Interviewer: The target is a DUF4242 domain-containing protein from Mycobacteriaceae, with this sequence: MTLPLFDLPGRAERGKRAERTEWGVRWLRDYVTTKRGQITDAPNEHQAREWATHPEAQYWGFPAGYVQVVSRTIVTYTGPWDSAE

The starting antibody Fv is: VH: QVQLVQSGAEVKKPGSSVKVSCKASGGGFMVSAFSWVRQAPGQGLEWMGGIIPLPDVINYAQKFQGRVTITADESTSTAYMELSSLRSEDTAVYYCARGRAKYDESSGIFYIIFMIWGQGTTVTVSS VL: QSALTQPASVSASPGQSITISCTGTSSLDIGDGYVSWYQQHPGKAPKLLIFDDSERPSGVSHRFSGSKSGNTASLTISGLQAEDEADYYCASTDSSNDNVFGTGTKVTVL

Predicted starting complex, target first:
Amino acid sequence: MTLPLFDLPGRAERGKRAERTEWGVRWLRDYVTTKRGQITDAPNEHQAREWATHPEAQYWGFPAGYVQVVSRTIVTYTGPWDSAE
Amino acid sequence: QVQLVQSGAEVKKPGSSVKVSCKASGGGFMVSAFSWVRQAPGQGLEWMGGIIPLPDVINYAQKFQGRVTITADESTSTAYMELSSLRSEDTAVYYCARGRAKYDESSGIFYIIFMIWGQGTTVTVSS
Amino acid sequence: QSALTQPASVSASPGQSITISCTGTSSLDIGDGYVSWYQQHPGKAPKLLIFDDSERPSGVSHRFSGSKSGNTASLTISGLQAEDEADYYCASTDSSNDNVFGTGTKVTVL
């Protein structure tokens, strides 16, 4: 049973919504053990962009155009505590 | 100026382990191929294994499978090679090499180009 | 027993040209693959000379050239100089993705 805000002593707790962004690269071609379409997580936006476009990545790694930077939003909902009757 | 600097010489007893480090300068650590190549006195070059941190590929030469462990630490830009159960024939100079993989999609073979090399680490195994 | 066979030694006088062969075996066919070449002076780390069969990295003398025909790769050193006296290794990758160095060739400048 969920109680309205004014039925509780003190304040009613609301659920919490949190957001964070995950970054990665999508492989546009097969490379070593990765397959076209596969996503590899990056620790942050800067690193994902460095893998995709930085001249050092092209020199040491795979050719330009092998990956594209991707991101997604992770939304977490945590419900409020509720009375157990 | 891109360099690879390896840890110093080691003298080890049979049955022990050795861990050699290889610190890379410059960017692109995660996309580079890092390999370990050894050379016994008067002998040729022998590939032991390597790592490509992105996309997290580790290969070991069949001869060393089970005795060698290769890792990479992005936070310090350092690759490591650990060789266990040492014996006298493991006495050699151990090189790290940094390069890139040339991937052939049709065969699935990736060819390593050993573009720059560390200065070498002498490991002597004796009683 | 490397899957890449090279002659043990090659010698010539200054100014001459030499060619070092690197031949694959049944377990490693370099004809459909790629070969790289490395120079090693005594007591020093190897140095990349040639990659992708014939490509020369920046800073490597044009006297070094690479080629490949069938299952044999070749490194040619033209205008041989005293500092070319060193060991030379080819390298490639087998079908199991094991990297293989050739047996090595000692070049002597007479």

Designer: Every structure and binding outcome here comes from computation, and none from experiment.

Interviewer: The first step is H:S32A, numbering each chain sequentially, with H: or L: for the antibody chains and no prefix for the target. What happens?

Designer: It ranks lower than the start. H:S32 in CDR-H1 only grazes W60, yet with alanine the model cannot place the antibody reliably. The hydroxyl may support the loop, since so faint a contact hardly explains the loss.

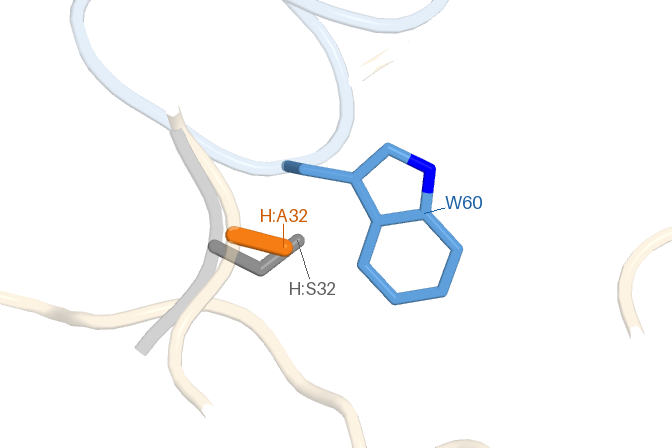
H:S32A beside W60, with the old side chain in gray, the new one in orange and target residues in blue. Dashes in these pictures mark polar contacts in a single prediction; the text counts only contacts that most of the models share.

Interviewer: What about H:G99I, in CDR-H3?

Designer: Predicted binding is reduced, so the start remains the parent. The glycine sits at the edge of W60, and isoleucine leaves the binding mode uncertain. A branched side chain may crowd the loop or restrict its backbone.

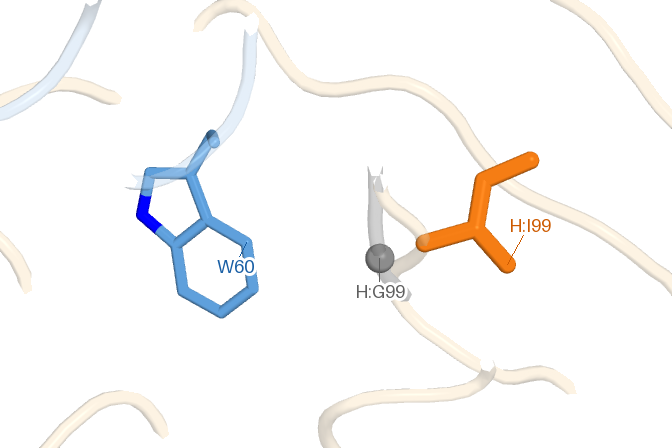
H:G99I near W60, with the variant overlaid on the parent's pose.

Interviewer: And H:L54F, in CDR-H2?

Designer: It is predicted to stabilize the complex, and this design becomes the parent. Leucine rests against W27, T40, W51 and F62. Phenylalanine keeps those partners and reaches V25, plausibly because its ring suits this largely hydrophobic patch. Nearby, H:P55 gains W27, while H:V31 trades F62 for W60.

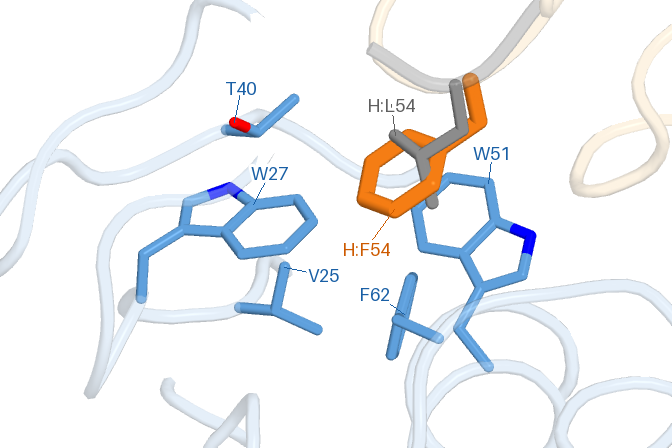
H:L54F among V25, W27, T40, W51 and F62.

Interviewer: How does H:G28S fare in CDR-H1?

Designer: It ranks lower and is set aside. Glycine only brushes E56 and W60, whereas serine packs against both and hydrogen-bonds to the backbone of A57. That looks favorable, so the contacts don't account for the result.

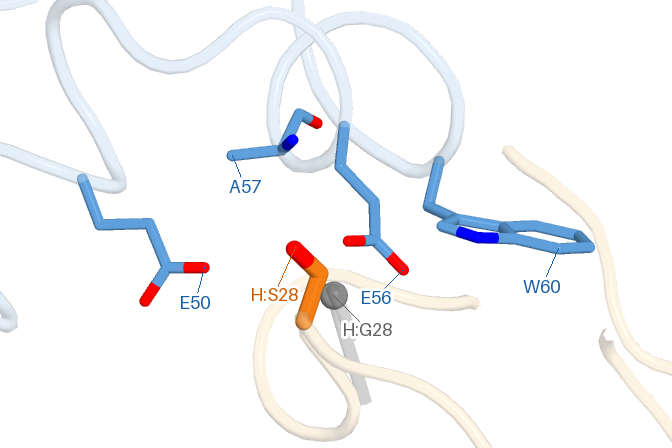
H:G28S with E50, E56, A57 and W60.

Interviewer: What does H:F110L do in CDR-H3?

Designer: Predicted binding is essentially unchanged, and the parent stays. Both side chains lie against V32, which suggests that this contact needs no aromatic ring. Elsewhere, H:S32 gains packing with W60 and H:R100 with Y59. Against that, H:G27 loses its backbone hydrogen bond to E56, H:V57 leaves T33 and H:Y103 leaves D30.

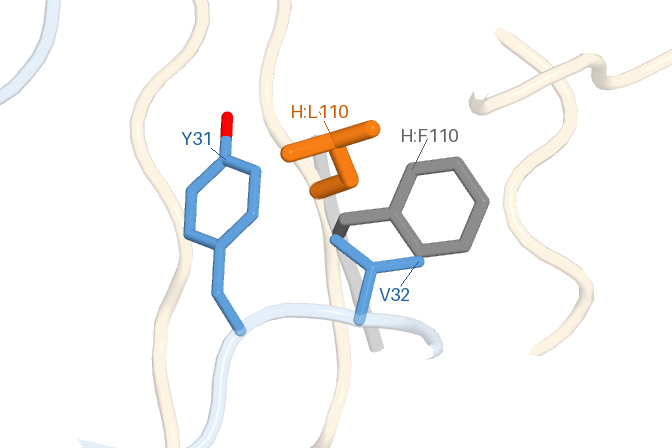
H:F110L next to Y31 and V32.

Interviewer: And H:R100H, in the same loop?

Designer: That variant is far less likely to bind, by the model. Arginine hydrogen-bonds to the backbone of Y59 and leans on W60. With histidine, no dependable arrangement emerges. The shorter, mostly neutral ring probably cannot stand in for a long, flexible donor.

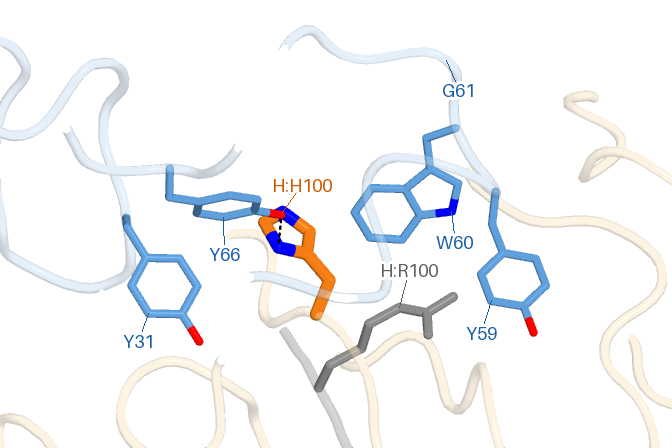
H:R100H with Y31, Y59, W60, G61 and Y66.

Interviewer: What comes of H:P55F, in CDR-H2?

Designer: It is predicted to destabilize the complex severely. Proline fits against W27, Y31 and T34, and the phenylalanine variant has no trustworthy placement. I infer that proline's compact ring both shapes the loop and fits a space too tight for phenylalanine.

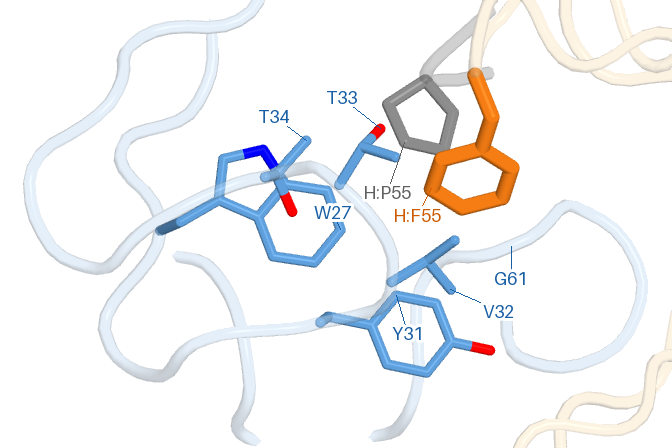
H:P55F with W27, Y31, V32, T33, T34 and G61.

Interviewer: How does H:R100K compare with the parent?

Designer: It ranks about level, so arginine is retained. Lysine makes the same hydrogen bond to the Y59 backbone and the same contact with W60, and H:S32 settles against W60 as well. Taken with the histidine result, this suggests that the site accepts either long, positively charged side chain.

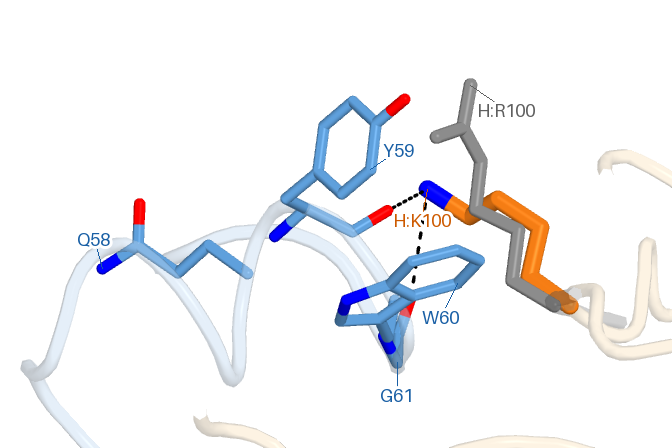
H:R100K alongside Q58, Y59, W60 and G61.

Interviewer: What about H:S32R?

Designer: Predicted binding is sharply reduced. Serine has only a glancing contact with W60, and with arginine the model finds no convincing complex. Bulk or charge may be responsible, but since alanine also ranks lower, being small is apparently not enough here.

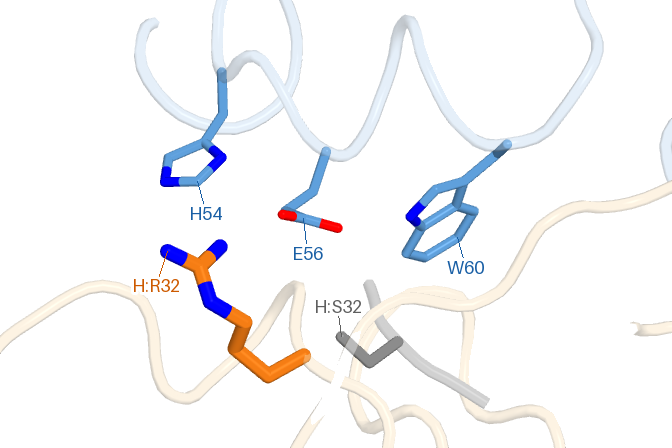
H:S32R near H54, E56 and W60.

Interviewer: And H:G28V?

Designer: It ranks below the parent. Glycine's light touch on E56 and W60 gives way to an uncertain pose. With serine and valine both losing in this parent, the loop may favor glycine's flexibility in its present surroundings.

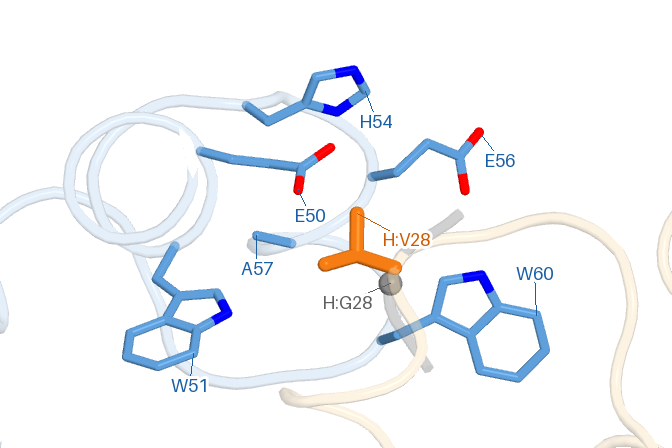
H:G28V with E50, W51, H54, E56, A57 and W60.

Interviewer: What is the effect of H:F54N?

Designer: It is predicted to destabilize the complex greatly. Phenylalanine covers V25, W27, T40, W51 and F62, while the asparagine variant cannot be positioned with confidence. A polar amide is costly to bury without hydrogen-bond partners, and probably suits these aromatic neighbors poorly.

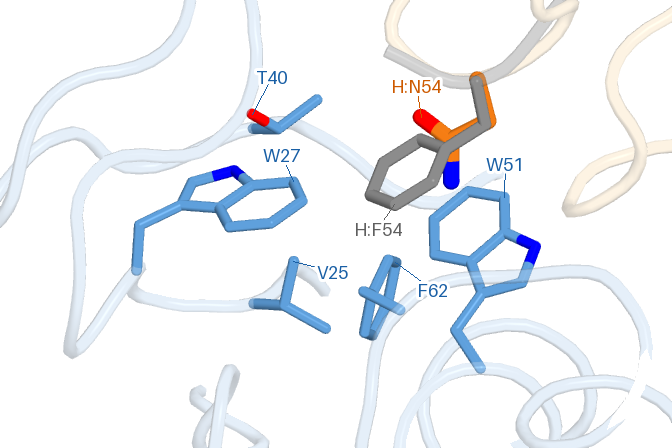
H:F54N overlaid on the parent's pose, with V25, W27, T40, W51 and F62.

Interviewer: How does H:A101H do, in CDR-H3?

Designer: Predicted binding is improved, making this the new parent. Alanine scarcely reaches Y31 and V32. Histidine hydrogen-bonds to Y31 and packs against Y31, W60, G61 and F62, and both its side chain and its backbone hydrogen-bond to the backbone of W60. A polar ring seems well matched to a site offering aromatic surfaces and hydrogen-bond partners together.

Around it, H:V31 and H:I52 gain F62, and H:S32 gains W60. The H:G27 bond to E56 is lost, as are the contacts of H:V2 with W60 and H:V31 with W51.

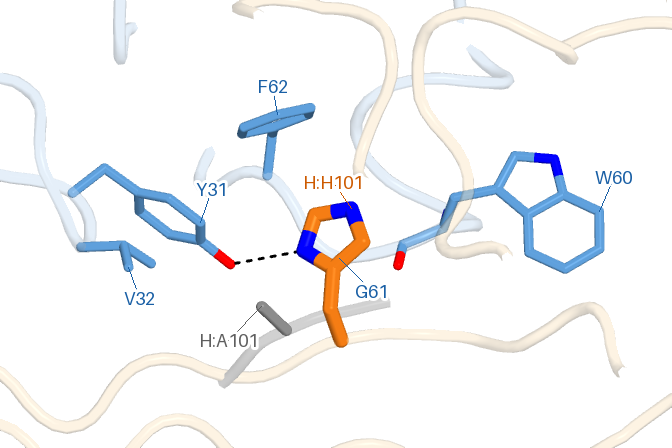
H:A101H among Y31, V32, W60, G61 and F62.

Interviewer: What happens with the CDR-H3 pair H:R98M/H101L?

Designer: It ranks far lower, and neither mutation is kept. Methionine lies against W60 as arginine does. Leucine retains the backbone-to-backbone bond with W60 but loses histidine's packing and side-chain hydrogen bonds. H:R100 also loses its bond to Y59, H:I52 leaves F62 and H:F54 leaves Y66, although H:V31 gains the target's H54 and H:M115 gains Y59 and W60.

Removing histidine is a plausible cause, but so is removing arginine's charge, and this step cannot separate them.

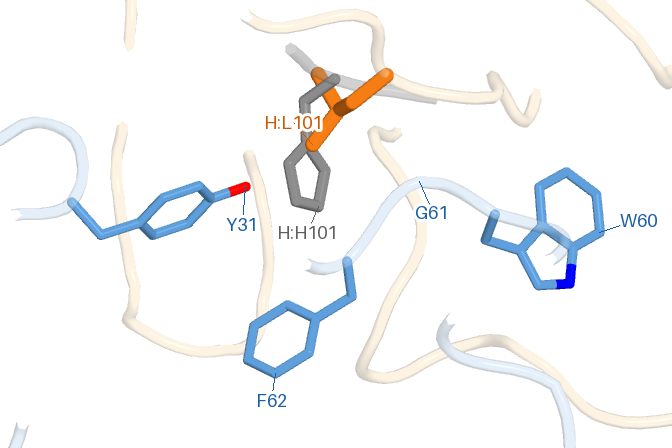
H:H101L with Y31, W60, G61 and F62.

Interviewer: And the combination H:G28S/F110L?

Designer: By the model, it is more likely to bind, and both mutations enter the parent. Serine packs against E56, which glycine only skims, and leucine takes over phenylalanine's contact with V32. H:P55 loses its contact with T34.

Singly, in the earlier parent, the serine ranks lower and the leucine is neutral. The difference could come from pairing them or from the presence of H:H101, so neither gets the credit alone. Any preference for H:G28 evidently depends on context.

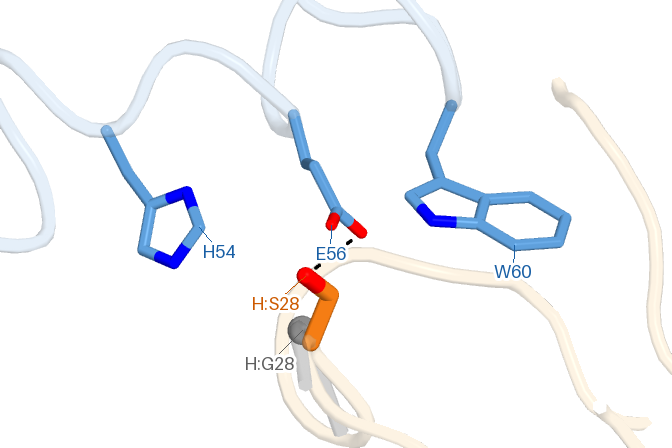
H:G28S near H54, E56 and W60.

Interviewer: What does H:F54V do in this parent?

Designer: It ranks higher and is carried forward. Valine keeps W51 and F62 but gives up V25, W27, T40 and Y66. Elsewhere, H:V2 regains W60, the H:G27 backbone bonds to E56 again, and H:S28 bonds to the A57 backbone. H:V31 and H:H101 stop packing against W60, and the histidine loses its backbone-to-backbone bond there.

The smaller side chain may let the antibody settle differently, to the benefit of CDR-H1. Phenylalanine beats leucine in one background, valine beats phenylalanine in another, and asparagine fares badly. Hydrophobic character seems to be the constant, with the preferred size depending on the rest of the interface.

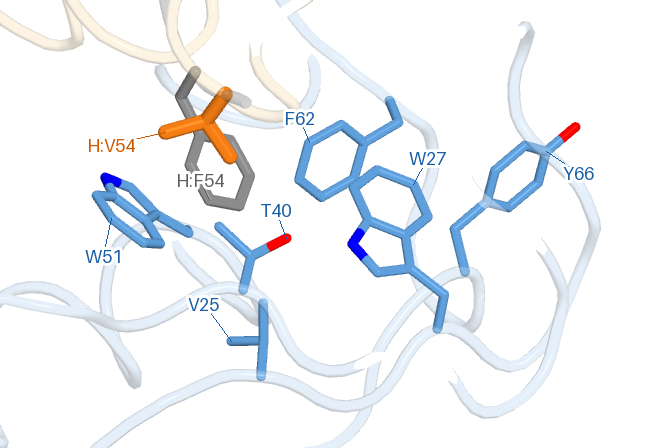
H:F54V with V25, W27, T40, W51, F62 and Y66.

Interviewer: How about H:H101N?

Designer: Predicted binding is reduced, so histidine stays. Asparagine still hydrogen-bonds to Y31 and makes a backbone-to-backbone bond with W60. It lacks histidine's packing against Y31 and G61 and its side-chain bond to the W60 backbone. H:Y103 leaves D30 but bonds to the V32 backbone, and H:E105 bonds to Y66. The ring therefore seems to offer something beyond the hydrogen bond to Y31.

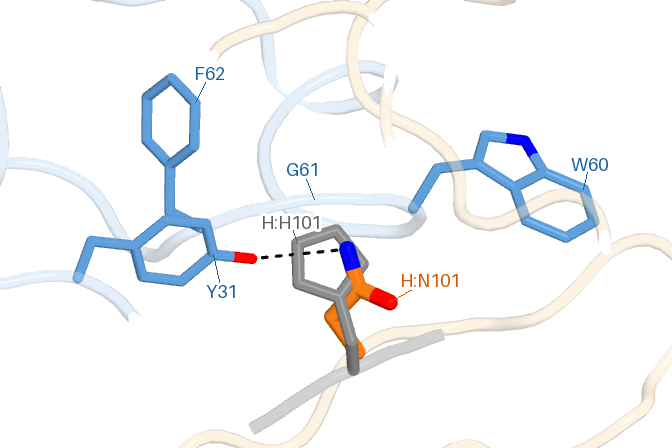
H:H101N beside Y31, W60, G61 and F62.

Interviewer: What is the outcome of H:G99K?

Designer: It ranks much lower. Glycine makes only marginal contact with W60, and lysine leaves the complex without a reliable structure. As both a hydrophobic and a charged replacement lose, the likely problem is limited room or a backbone shape that favors glycine.

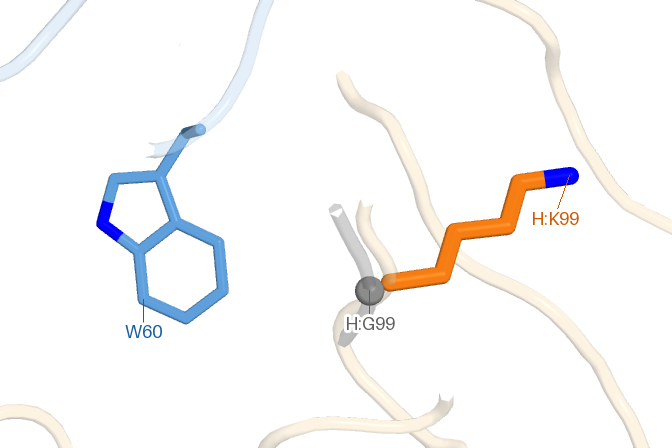
H:G99K near W60, with the variant superimposed on the parent's pose.

Interviewer: And H:R98G?

Designer: It is predicted to destabilize the complex strongly, and the parent stands. Arginine lies against W60, and with glycine the model settles on no clear binding mode. Removing the side chain takes away that packing and may also loosen the base of CDR-H3.

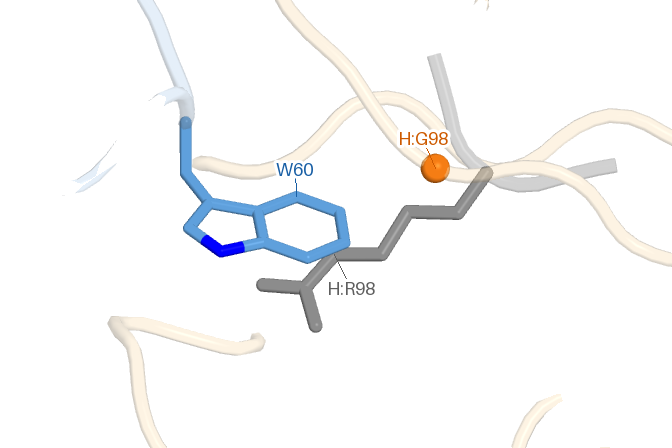
H:R98G next to W60.

Interviewer: Which design comes out best overall?

Designer: The one carrying H:G28S/F54V/A101H/F110L, with the light chain unchanged. It ranks far higher than the start, and its interface is predicted with confidence.

Its sequence is: VH: QVQLVQSGAEVKKPGSSVKVSCKASGGSFMVSAFSWVRQAPGQGLEWMGGIIPVPDVINYAQKFQGRVTITADESTSTAYMELSSLRSEDTAVYYCARGRHKYDESSGILYIIFMIWGQGTTVTVSS VL: QSALTQPASVSASPGQSITISCTGTSSLDIGDGYVSWYQQHPGKAPKLLIFDDSERPSGVSHRFSGSKSGNTASLTISGLQAEDEADYYCASTDSSNDNVFGTGTKVTVL

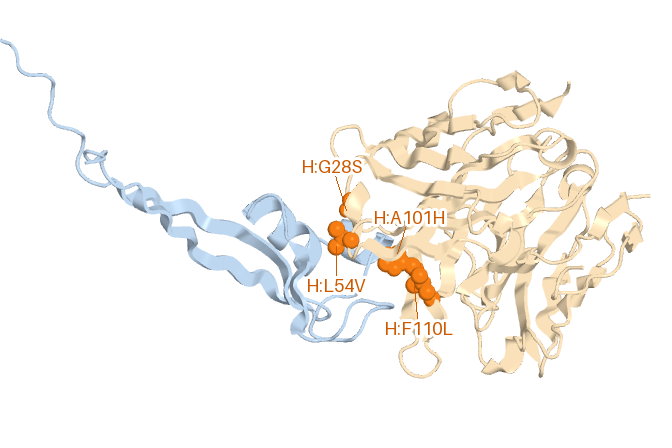
The whole final complex, with the target in pale blue, the binder in pale orange and the side chains that differ from the start as orange spheres.

Interviewer: So what does this target want from a binder?

Designer: The predictions favor a heavy chain that surrounds the target's helical W60, here with H:V2, H:S28, H:S32, H:R98, H:R100, H:M115 and H:I116. They favor a long, positive donor at H:100, arginine or lysine, to reach the Y59 backbone. Histidine is preferred at H:101, where it links Y31 to the W60 backbone. In CDR-H1, H:G27 and H:S28 add hydrogen bonds to E56 and the A57 backbone, though the serine is favored only in combination with other mutations.

The aromatic patch at W51 and F62 calls for hydrophobic partners, supplied by H:M30, H:V31 and H:V54, and a larger side chain is not always preferred. Along the target loop from R29 to T34, H:P55 fits against Y31 and T34, H:Y103 covers D30 through V32, and H:E105 forms a salt bridge with R29. V32 also meets H:V57 and accepts either leucine or phenylalanine at H:110.

The predictions argue against asparagine at H:54, a bulky ring in place of H:P55, large side chains at H:G99, histidine at H:100, and stripping the side chain from H:R98. They also favor leaving H:S32 alone. Like H:G99, it starts with very little contact with the target, yet tolerates neither replacement tried.